# A nanobody against a HicB family antitoxin

The starting nanobody rests its CDR2 and CDR3 loops on strands of its target, a type II toxin-antitoxin system HicB family antitoxin from Vagococcus fluvialis. None of these binders has been made or tested; structures and outcomes alike are predictions.

Target sequence: MELVEYVAVFQELNDQFYVFFPDLPGVETFGNSLVASKEEAEKILQDSIIDTSNIPVATNIGRFEELYPKDILSLVQAKI

Starting design: QVQLVESGGGLVQAGGSLRLSCAASGRTISTYVVGWFRQAPGKEREIVGAILPNSRLTYYADSVRGRVTISRDYAQNTVYLQMNSLKPEDTAVYYCAAAEGWVFREIPKPSLYDYWGQGTQVTVSS

Folding the sequences together gives this model.
């Protein structure tokens, strides 16, 4: 099993979470709890990977900690 | 410039439903966050919900979550607020507002929004 890993950014507003992947434009989702939003993030990341021969480069999480200092960041894995 | 006009307000019995429309002119608003706000007498203007530019993603205030749905009609340059199971507490003037630039945590703040409609009255009787 081969895995790729991307940073997801979680922005909370009133227990609703907007989730996006800065390295993967247009890959975004919602969740009604942190747990649900993590599940949605895993699902949408996996669904976004169609062509395993041309996978975008993943940026180090430290860069996104600088860009999104108030947001929850998590590494999310997908099988390739 | 963008002009927004709300419609669809009126008197409705508690438990009923109402669909509000926010028609935009001047520019297409498909790339804008569109928020619905309401203001009851003696209260501050509060967020009801918003739809993000990609139209799949919506935010709803807790007081209405599960009872409202926001949608877009790109061809009509219009955003709708469908309200169900209406309560007397939902009585207010309802406003739509649009913002071209946005950050998710700012969506409930009226100051995010550059363009506002004049409002439509919704009255829910018991």
């Amino acid at each position: 099993m081969e895995l790729v890993e991307y940073v997801a950014v979680f922005q909370e507003l009133n227990d609703q979470f907007y989730v996006f992947f800065p390295d993967l434009p247009g890959v975004e989702t919602f969740g009604n709890s942190l747990v649900a939003s993590k599940e949605e993030a895993e699902k949408i990341l996996q669904d976004s990977i169609i062509d395993t021969s041309n996978i975008p480069v993943a940026t180090n999480i430290g860069r996104f900690e600088e860009l999104y200092p108030k947001d929850i960041l998590s590494l999310v894995q997908a099988k390739i | 410039q963008v002009q927004l006009v709300e419609s669809g307000g009126g008197l409705v019995q508690a438990g009923g439903s109402l669909r509000l429309s926010c028609a935009a002119s001047g520019r297409t608003i498909s790339t804008y966050v569109v928020g619905w706000f309401r203001q009851a007498p003696g209260k501050e203007r509060e967020i009801v919900g918003a739809i993000l530019p990609n139209s799949r993603l919506t935010y709803y205030a807790d007081s209405v979550r599960g009872r409202v749905t926001i949608s877009r009609d790109y061809a009509q340059n219009t955003v709708y607020l469908q309200m169900n199971s209406l309560k007397p507490e939902d009585t207010a003037v309802y406003y739509c507002a649009a913002a071209e630039g946005w950050v998710f945590r700012e969506i409930p703040k009226p100051s995010l929004y550059d363009y506002w409609g004049q409002g439509t009255q919704v009255t829910v009787s018991s």

Numbering is sequential along each chain, and residues are the nanobody's unless marked as the target's. Leu57 and Phe104 both meet target Tyr18 and Phe30, while Tyr59 and Pro108 lie against target Leu13. Each variant is built from and compared with the baseline, the best design so far.

## The loops around target Leu13 and Tyr18

Q: What does serine in place of Ile107 do, given that this CDR3 residue has no steady target contact?

A: It comes out behind in the prediction, with no reliable placement on the target. Lost contacts cannot explain this; isoleucine may support the loop's shape.

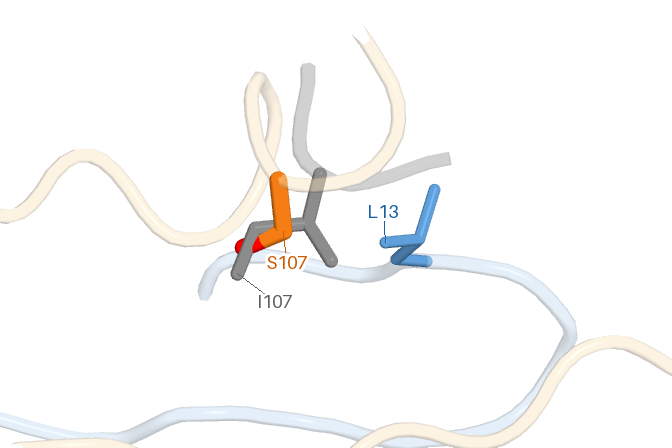
Serine (orange) in place of Ile107 (gray), near target Leu13 (blue). Only one of the repeated predictions is pictured each time, with dashes for its possible hydrogen bonds; the description keeps to bonds found in a majority of the models.

Q: What about tryptophan in place of Arg56, arginine in place of Tyr59 and alanine in place of Pro108? Arg56 has no steady contact, Tyr59 touches target Leu13, Asn14 and Gln16, and Pro108 shares that leucine.

A: The variant is far less likely to bind, by the model, and its position is uncertain. Removing two rings from target Leu13 may cost nonpolar contact.

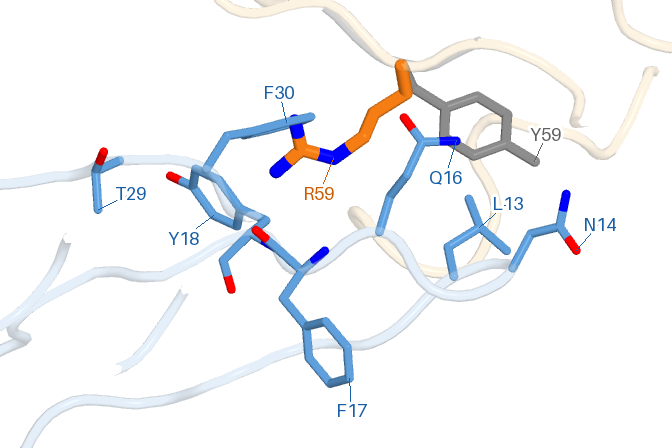
Arginine in place of Tyr59, overlaid on the earlier pose near target Leu13, Asn14 and Gln16.

Q: Arg105 forms a salt bridge with target Asp71. What follows from lysine in place of Arg105, glutamate in place of Ile107 and aspartate in place of Pro108, beside target Leu13?

A: The prediction puts this far behind, without a settled pose. Lysine keeps the positive charge, but two acids probably suit the leucine's surroundings poorly.

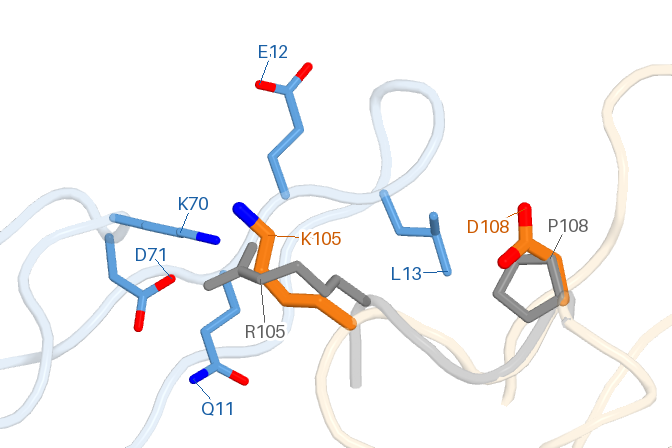
Lys105 and Asp108, overlaid on the earlier pose near target Leu13 and Asp71.

Q: How do threonine in place of Arg56, arginine in place of Leu57 and valine in place of Ile107 fare? Only Leu57 has steady contacts, with target Tyr18, Glu28, Thr29 and Phe30.

A: Binding is less likely, by the model, and no clear arrangement emerges. A charged side chain may fit badly against the target's aromatic rings.

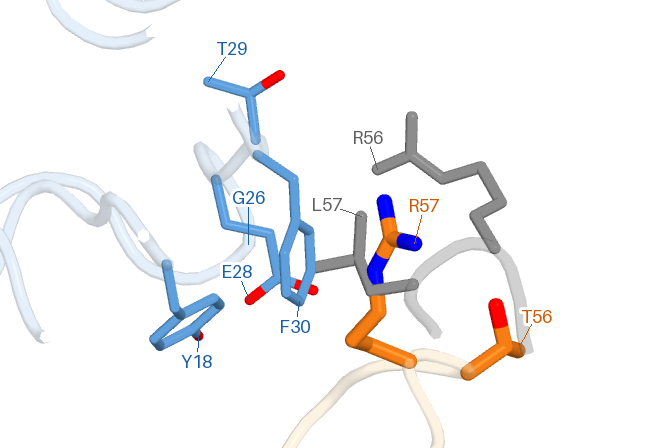
Arg57 and Thr56 near target Tyr18, Glu28 and Phe30.

Q: What of tyrosine in place of Asn54, proline in place of Leu57 and tyrosine in place of Phe104? Asn54 hydrogen-bonds to target Glu28; the others cover target Tyr18 and Phe30.

A: This comes out far behind in the prediction and cannot be placed reliably. Proline could distort CDR2, although no single mutation can be blamed.

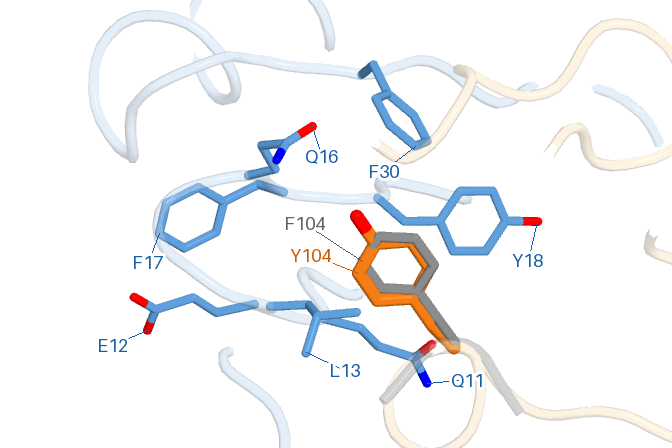
Tyrosine in place of Phe104, overlaid on the earlier pose near target Leu13, Gln16 and Tyr18.

## Along target Gln11 to Gln16

Q: What happens with arginine in place of Gly101, proline in place of Arg105 and aspartate in place of Ser111? Only Arg105 has a steady partner, target Asp71.

A: The variant comes out ahead in the prediction and becomes the baseline. Pro105 rests against target Gln11, the other two make no steady contact, and Arg65 loses a hydrogen bond to target Asn14. The salt bridge appears dispensable, but the contacts do not explain the gain.

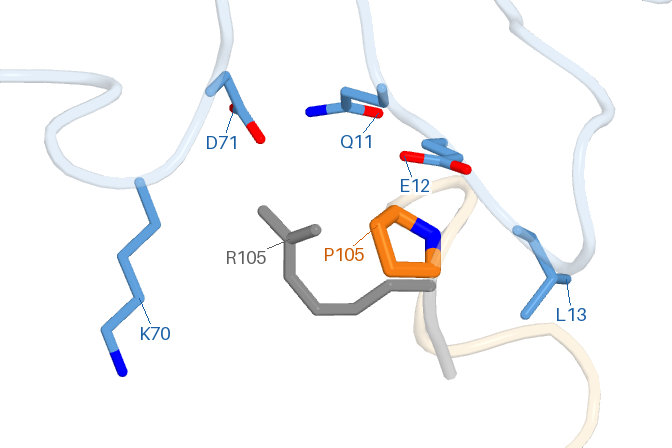
Proline in place of Arg105, near target Gln11 and Asp71.

Q: Tyr59 now touches target Leu13 and Gln16 and hydrogen-bonds to target Asn14. How does tryptophan in place of Tyr59 compare?

A: It is more likely to bind, by the model, and is kept. Trp59 lies against target Leu13, where its broader ring may bury more nonpolar surface.

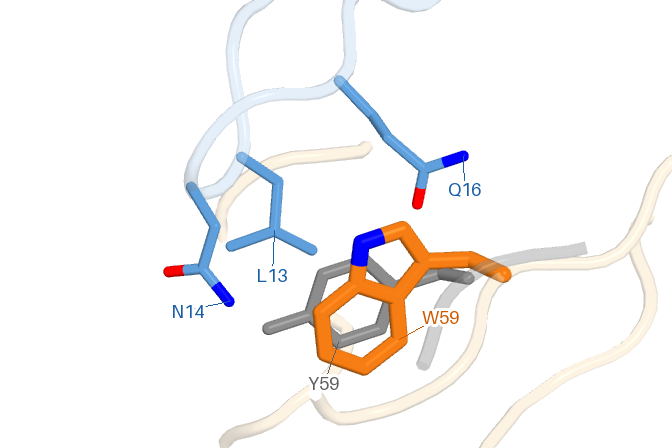
Tryptophan in place of Tyr59, near target Leu13, Asn14 and Gln16.

Q: And tyrosine in place of Pro105, which touches target Gln11?

A: Ahead in the prediction, it joins the baseline. Tyr105 meets the same glutamine, perhaps offering its flat amide a wider surface.

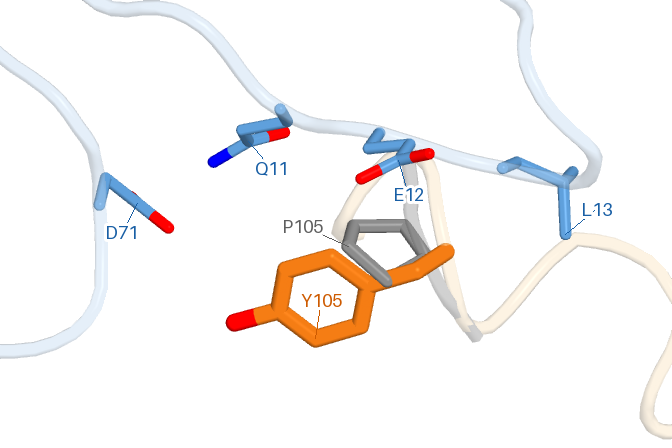
Tyrosine in place of Pro105, near target Gln11 and Asp71.

Q: Phe104 contacts target Gln11, Glu12, Leu13, Tyr18 and Phe30, with a backbone hydrogen bond to the glutamine. What does asparagine in place of Phe104 do?

A: It falls far behind in the prediction, leaving the pose unresolved. A small polar amide probably cannot fill the ring's space.

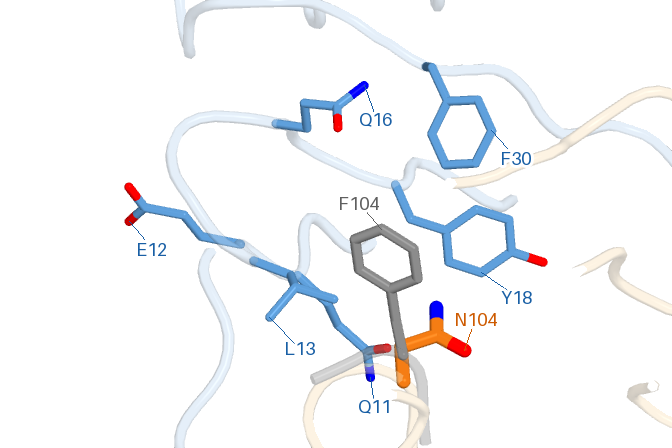
Asparagine in place of Phe104, overlaid on the earlier pose near target Leu13, Tyr18 and Phe30.

Q: What about lysine in place of Trp102, histidine in place of Val103 and isoleucine in place of Phe104? Beside Phe104's patch, Trp102 touches target Tyr18 and Val103 grazes target Gln11.

A: By the model, binding is far less likely. Lys102 gains a hydrogen bond to target Tyr18 and a salt bridge to target Glu28, but Ile104 reaches only target Leu13 and Tyr18, and Asp62 nears the like-charged target Asp15. The new polar bonds apparently cannot replace the aromatic surface.

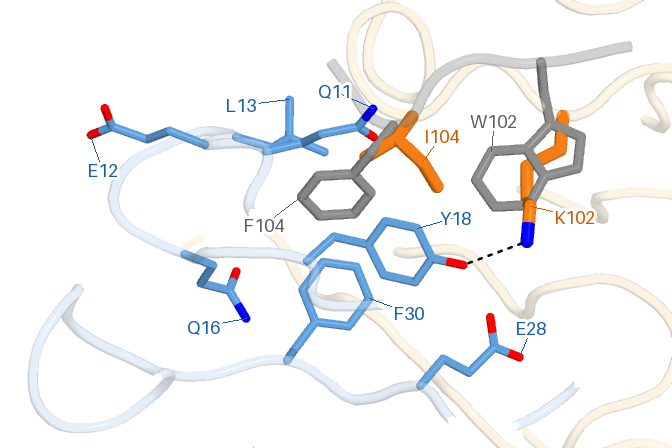
Ile104 and Lys102 near target Leu13, Tyr18 and Glu28.

Q: Starting from those same contacts, how do serine in place of Val103 and tyrosine in place of Phe104 fare?

A: The pair comes out ahead in the prediction and is carried forward. Ser103 has no steady contact, while Tyr104 keeps most ring contacts and hydrogen-bonds to the backbone of target Gln16. Trp59, Tyr60 and Arg65 also gain hydrogen bonds along this stretch, although Trp59 loses one to target Gln16. A ring with a polar tip plausibly fits here, so tyrosine's earlier setback may reflect the accompanying mutations.

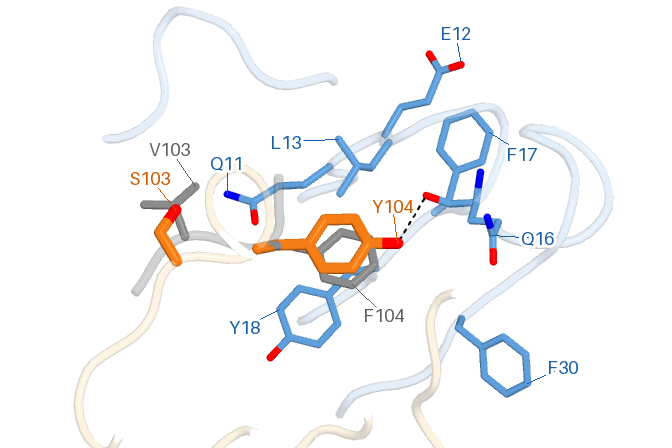
Tyr104 and Ser103 near target Gln11, Leu13, Gln16 and Tyr18.

## The target's Phe30 strand and Asp71 edge

Q: What comes of aspartate in place of Leu57, over target Tyr18 and Glu28 through Phe30, with threonine in place of Pro108, against target Leu13?

A: The variant lands far behind in the prediction, with no dependable pose. Aspartate removes nonpolar surface and may repel target Glu28.

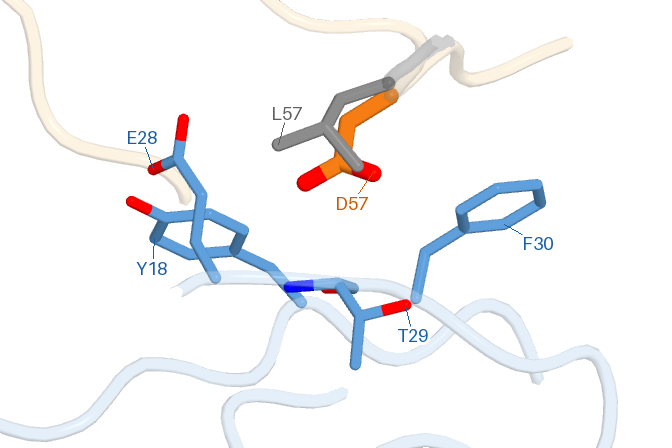
Aspartate in place of Leu57, overlaid on the earlier pose near target Tyr18, Glu28 and Phe30.

Q: Thr58 brushes target Gln16. What does alanine in place of Thr58 change?

A: It comes out about level in the prediction and is not kept. Ala58 grazes target Gln16 and Phe30. Leu52 and Tyr104 gain contact with that phenylalanine, and Ile107 with target Leu13, to no evident benefit.

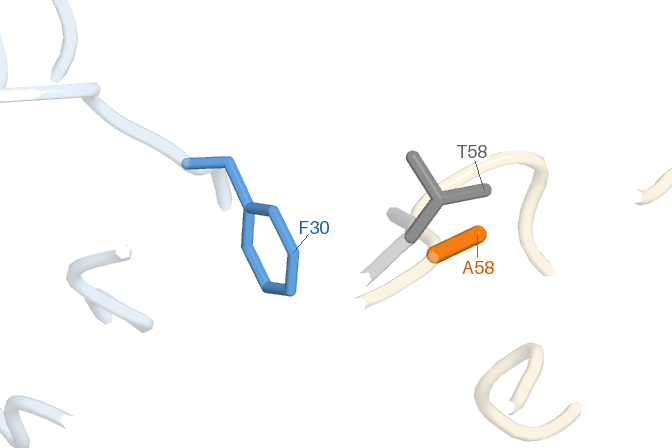
Alanine in place of Thr58, near target Phe30.

Q: What of phenylalanine in place of Arg56, aspartate in place of Trp102 and serine in place of Tyr105? Arg56 skims target Phe30, Trp102 meets target Tyr18, and Tyr105 touches target Gln11 and now hydrogen-bonds to target Asp71.

A: This is far less likely to bind, by the model, and its placement is unclear. Losing two aromatic contacts in CDR3 is a plausible cause.

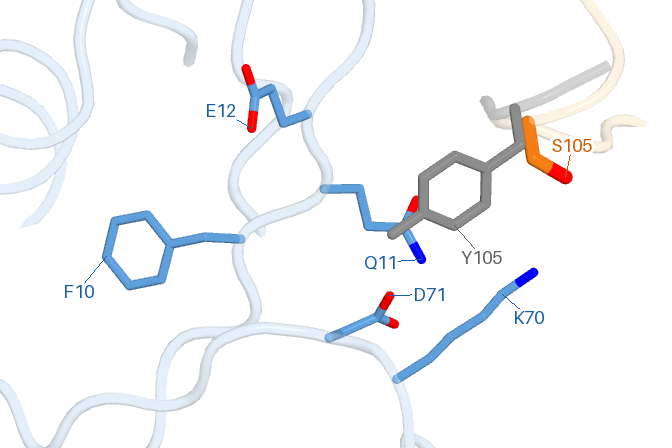
Serine in place of Tyr105, overlaid on the earlier pose near target Gln11 and Asp71.

Q: How about serine in place of Leu57, proline in place of Tyr104 and glutamine in place of Tyr105? Their partners include target Phe30, Leu13 and Asp71, respectively.

A: The prediction leaves it far behind, with no trustworthy pose. Removing broad contacts from both loops probably costs too much.

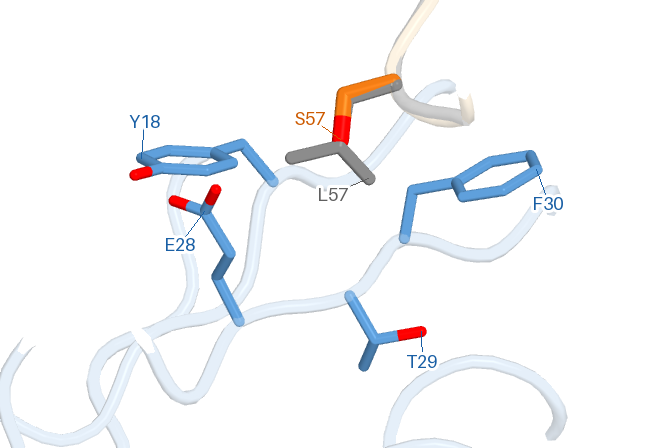
Serine in place of Leu57, overlaid on the earlier pose near target Tyr18 and Phe30.

Q: What does isoleucine in place of Leu57 do against target Tyr18, Glu28, Thr29 and Phe30?

A: It comes out far behind in the prediction, and the complex is poorly defined. Branching nearer the backbone may be awkward among this baseline's neighboring residues.

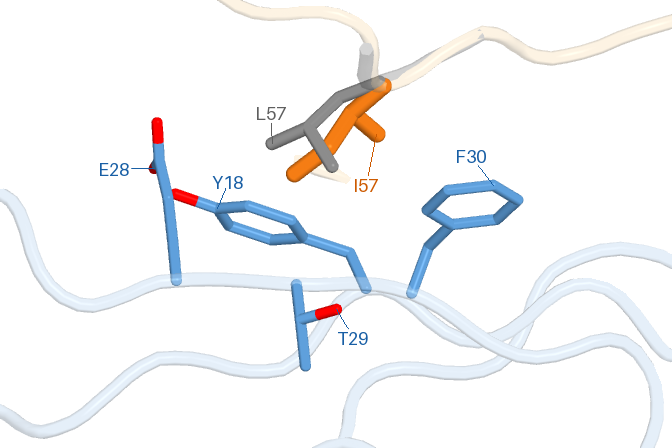
Isoleucine in place of Leu57, overlaid on the earlier pose near target Tyr18 and Phe30.

Q: What about arginine in place of Ser55, isoleucine in place of Leu57 and alanine in place of Thr58? Ser55 has no steady contact, Leu57 covers the same patch, and Thr58 brushes target Gln16.

A: Together they are more likely to bind, by the model, and all enter the baseline. Ile57 keeps leucine's contacts, Arg55 has no steady partner, Ala58 grazes target Gln16 and Phe30, and Ile107 reaches target Leu13. The altered neighbors may accommodate isoleucine, but the contacts do not explain the reversal.

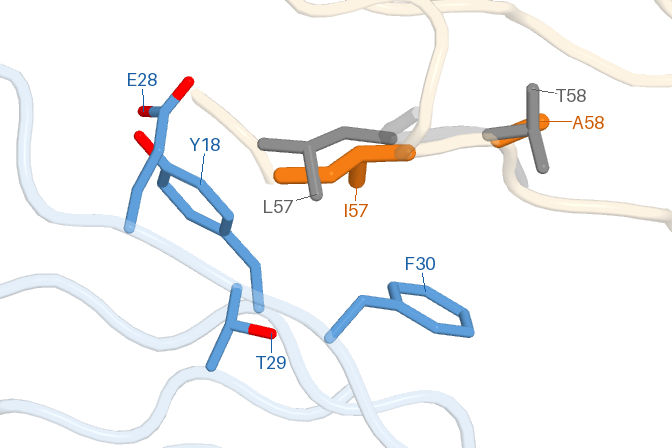
Ile57 and Ala58 near target Tyr18, Glu28, Thr29 and Phe30.

Q: And isoleucine in place of Ala58, which lightly contacts target Gln16 and Phe30?

A: Far behind in the prediction, this variant finds no clear seat on the target. The larger side chain may crowd the interface.

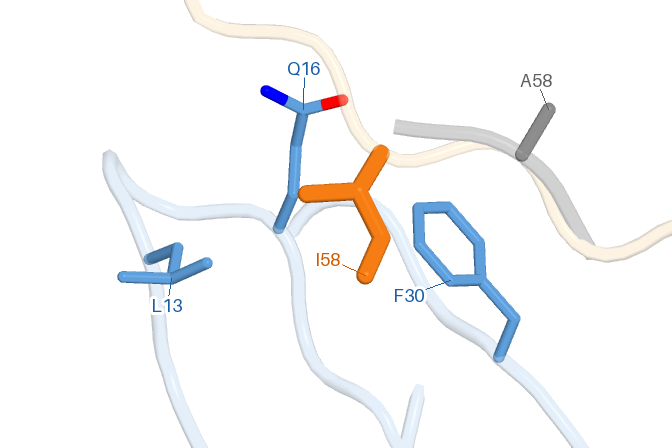
Isoleucine in place of Ala58, overlaid on the earlier pose near target Gln16 and Phe30.

Q: What follows from tryptophan in place of Asn54, aspartate in place of Trp102 and asparagine in place of Tyr105? Asn54 and Tyr105 hydrogen-bond to target Glu28 and Asp71, respectively, and Trp102 touches target Tyr18.

A: Binding becomes far less likely, by the model, and the pose is uncertain. Lost rings and disrupted hydrogen bonds could both contribute.

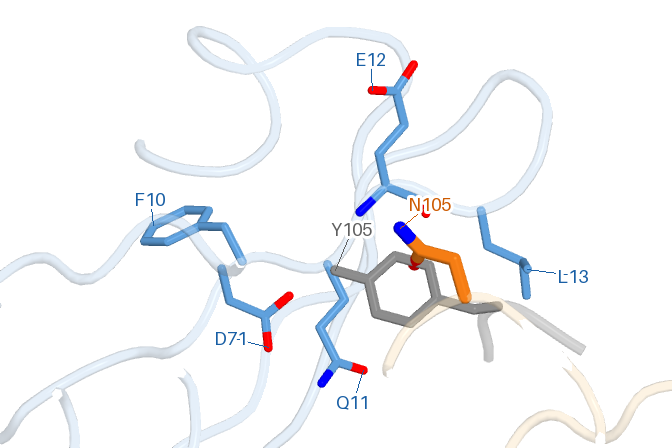
Asparagine in place of Tyr105, near target Gln11, Leu13 and Asp71.

## The whole interface

The best design carries Arg55, Ile57, Ala58, Trp59, Arg101, Ser103, Tyr104, Tyr105 and Asp111. It comes out far ahead of the start in the prediction, with a confidently modelled interface.

Final design: QVQLVESGGGLVQAGGSLRLSCAASGRTISTYVVGWFRQAPGKEREIVGAILPNRRIAWYADSVRGRVTISRDYAQNTVYLQMNSLKPEDTAVYYCAAAERWSYYEIPKPDLYDYWGQGTQVTVSS

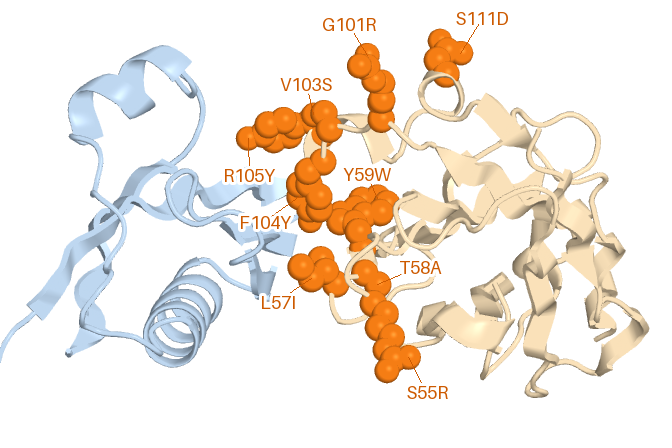
The final complex, with the target pale blue, the binder pale orange and changed side chains as orange spheres.

The predictions favor aromatic rings along the target's Gln11 to Tyr18 stretch. Single mutations support tryptophan at binder position 59, against target Leu13, and tyrosine at 105, beside target Gln11 and Asp71. Position 104 appears to need a ring, with tyrosine adding a hydrogen bond to the target backbone. Trp102, Pro108 and Asn54 seem worth keeping, though they are changed only in combinations.

Over target Tyr18 and Phe30, the model favors a nonpolar residue at binder position 57: leucine, or isoleucine when Arg55 and Ala58 accompany it. It disfavors bulk at 58, serine at 107, and variants that put charged or small polar side chains at 57, 102 or 104, even when a new salt bridge forms.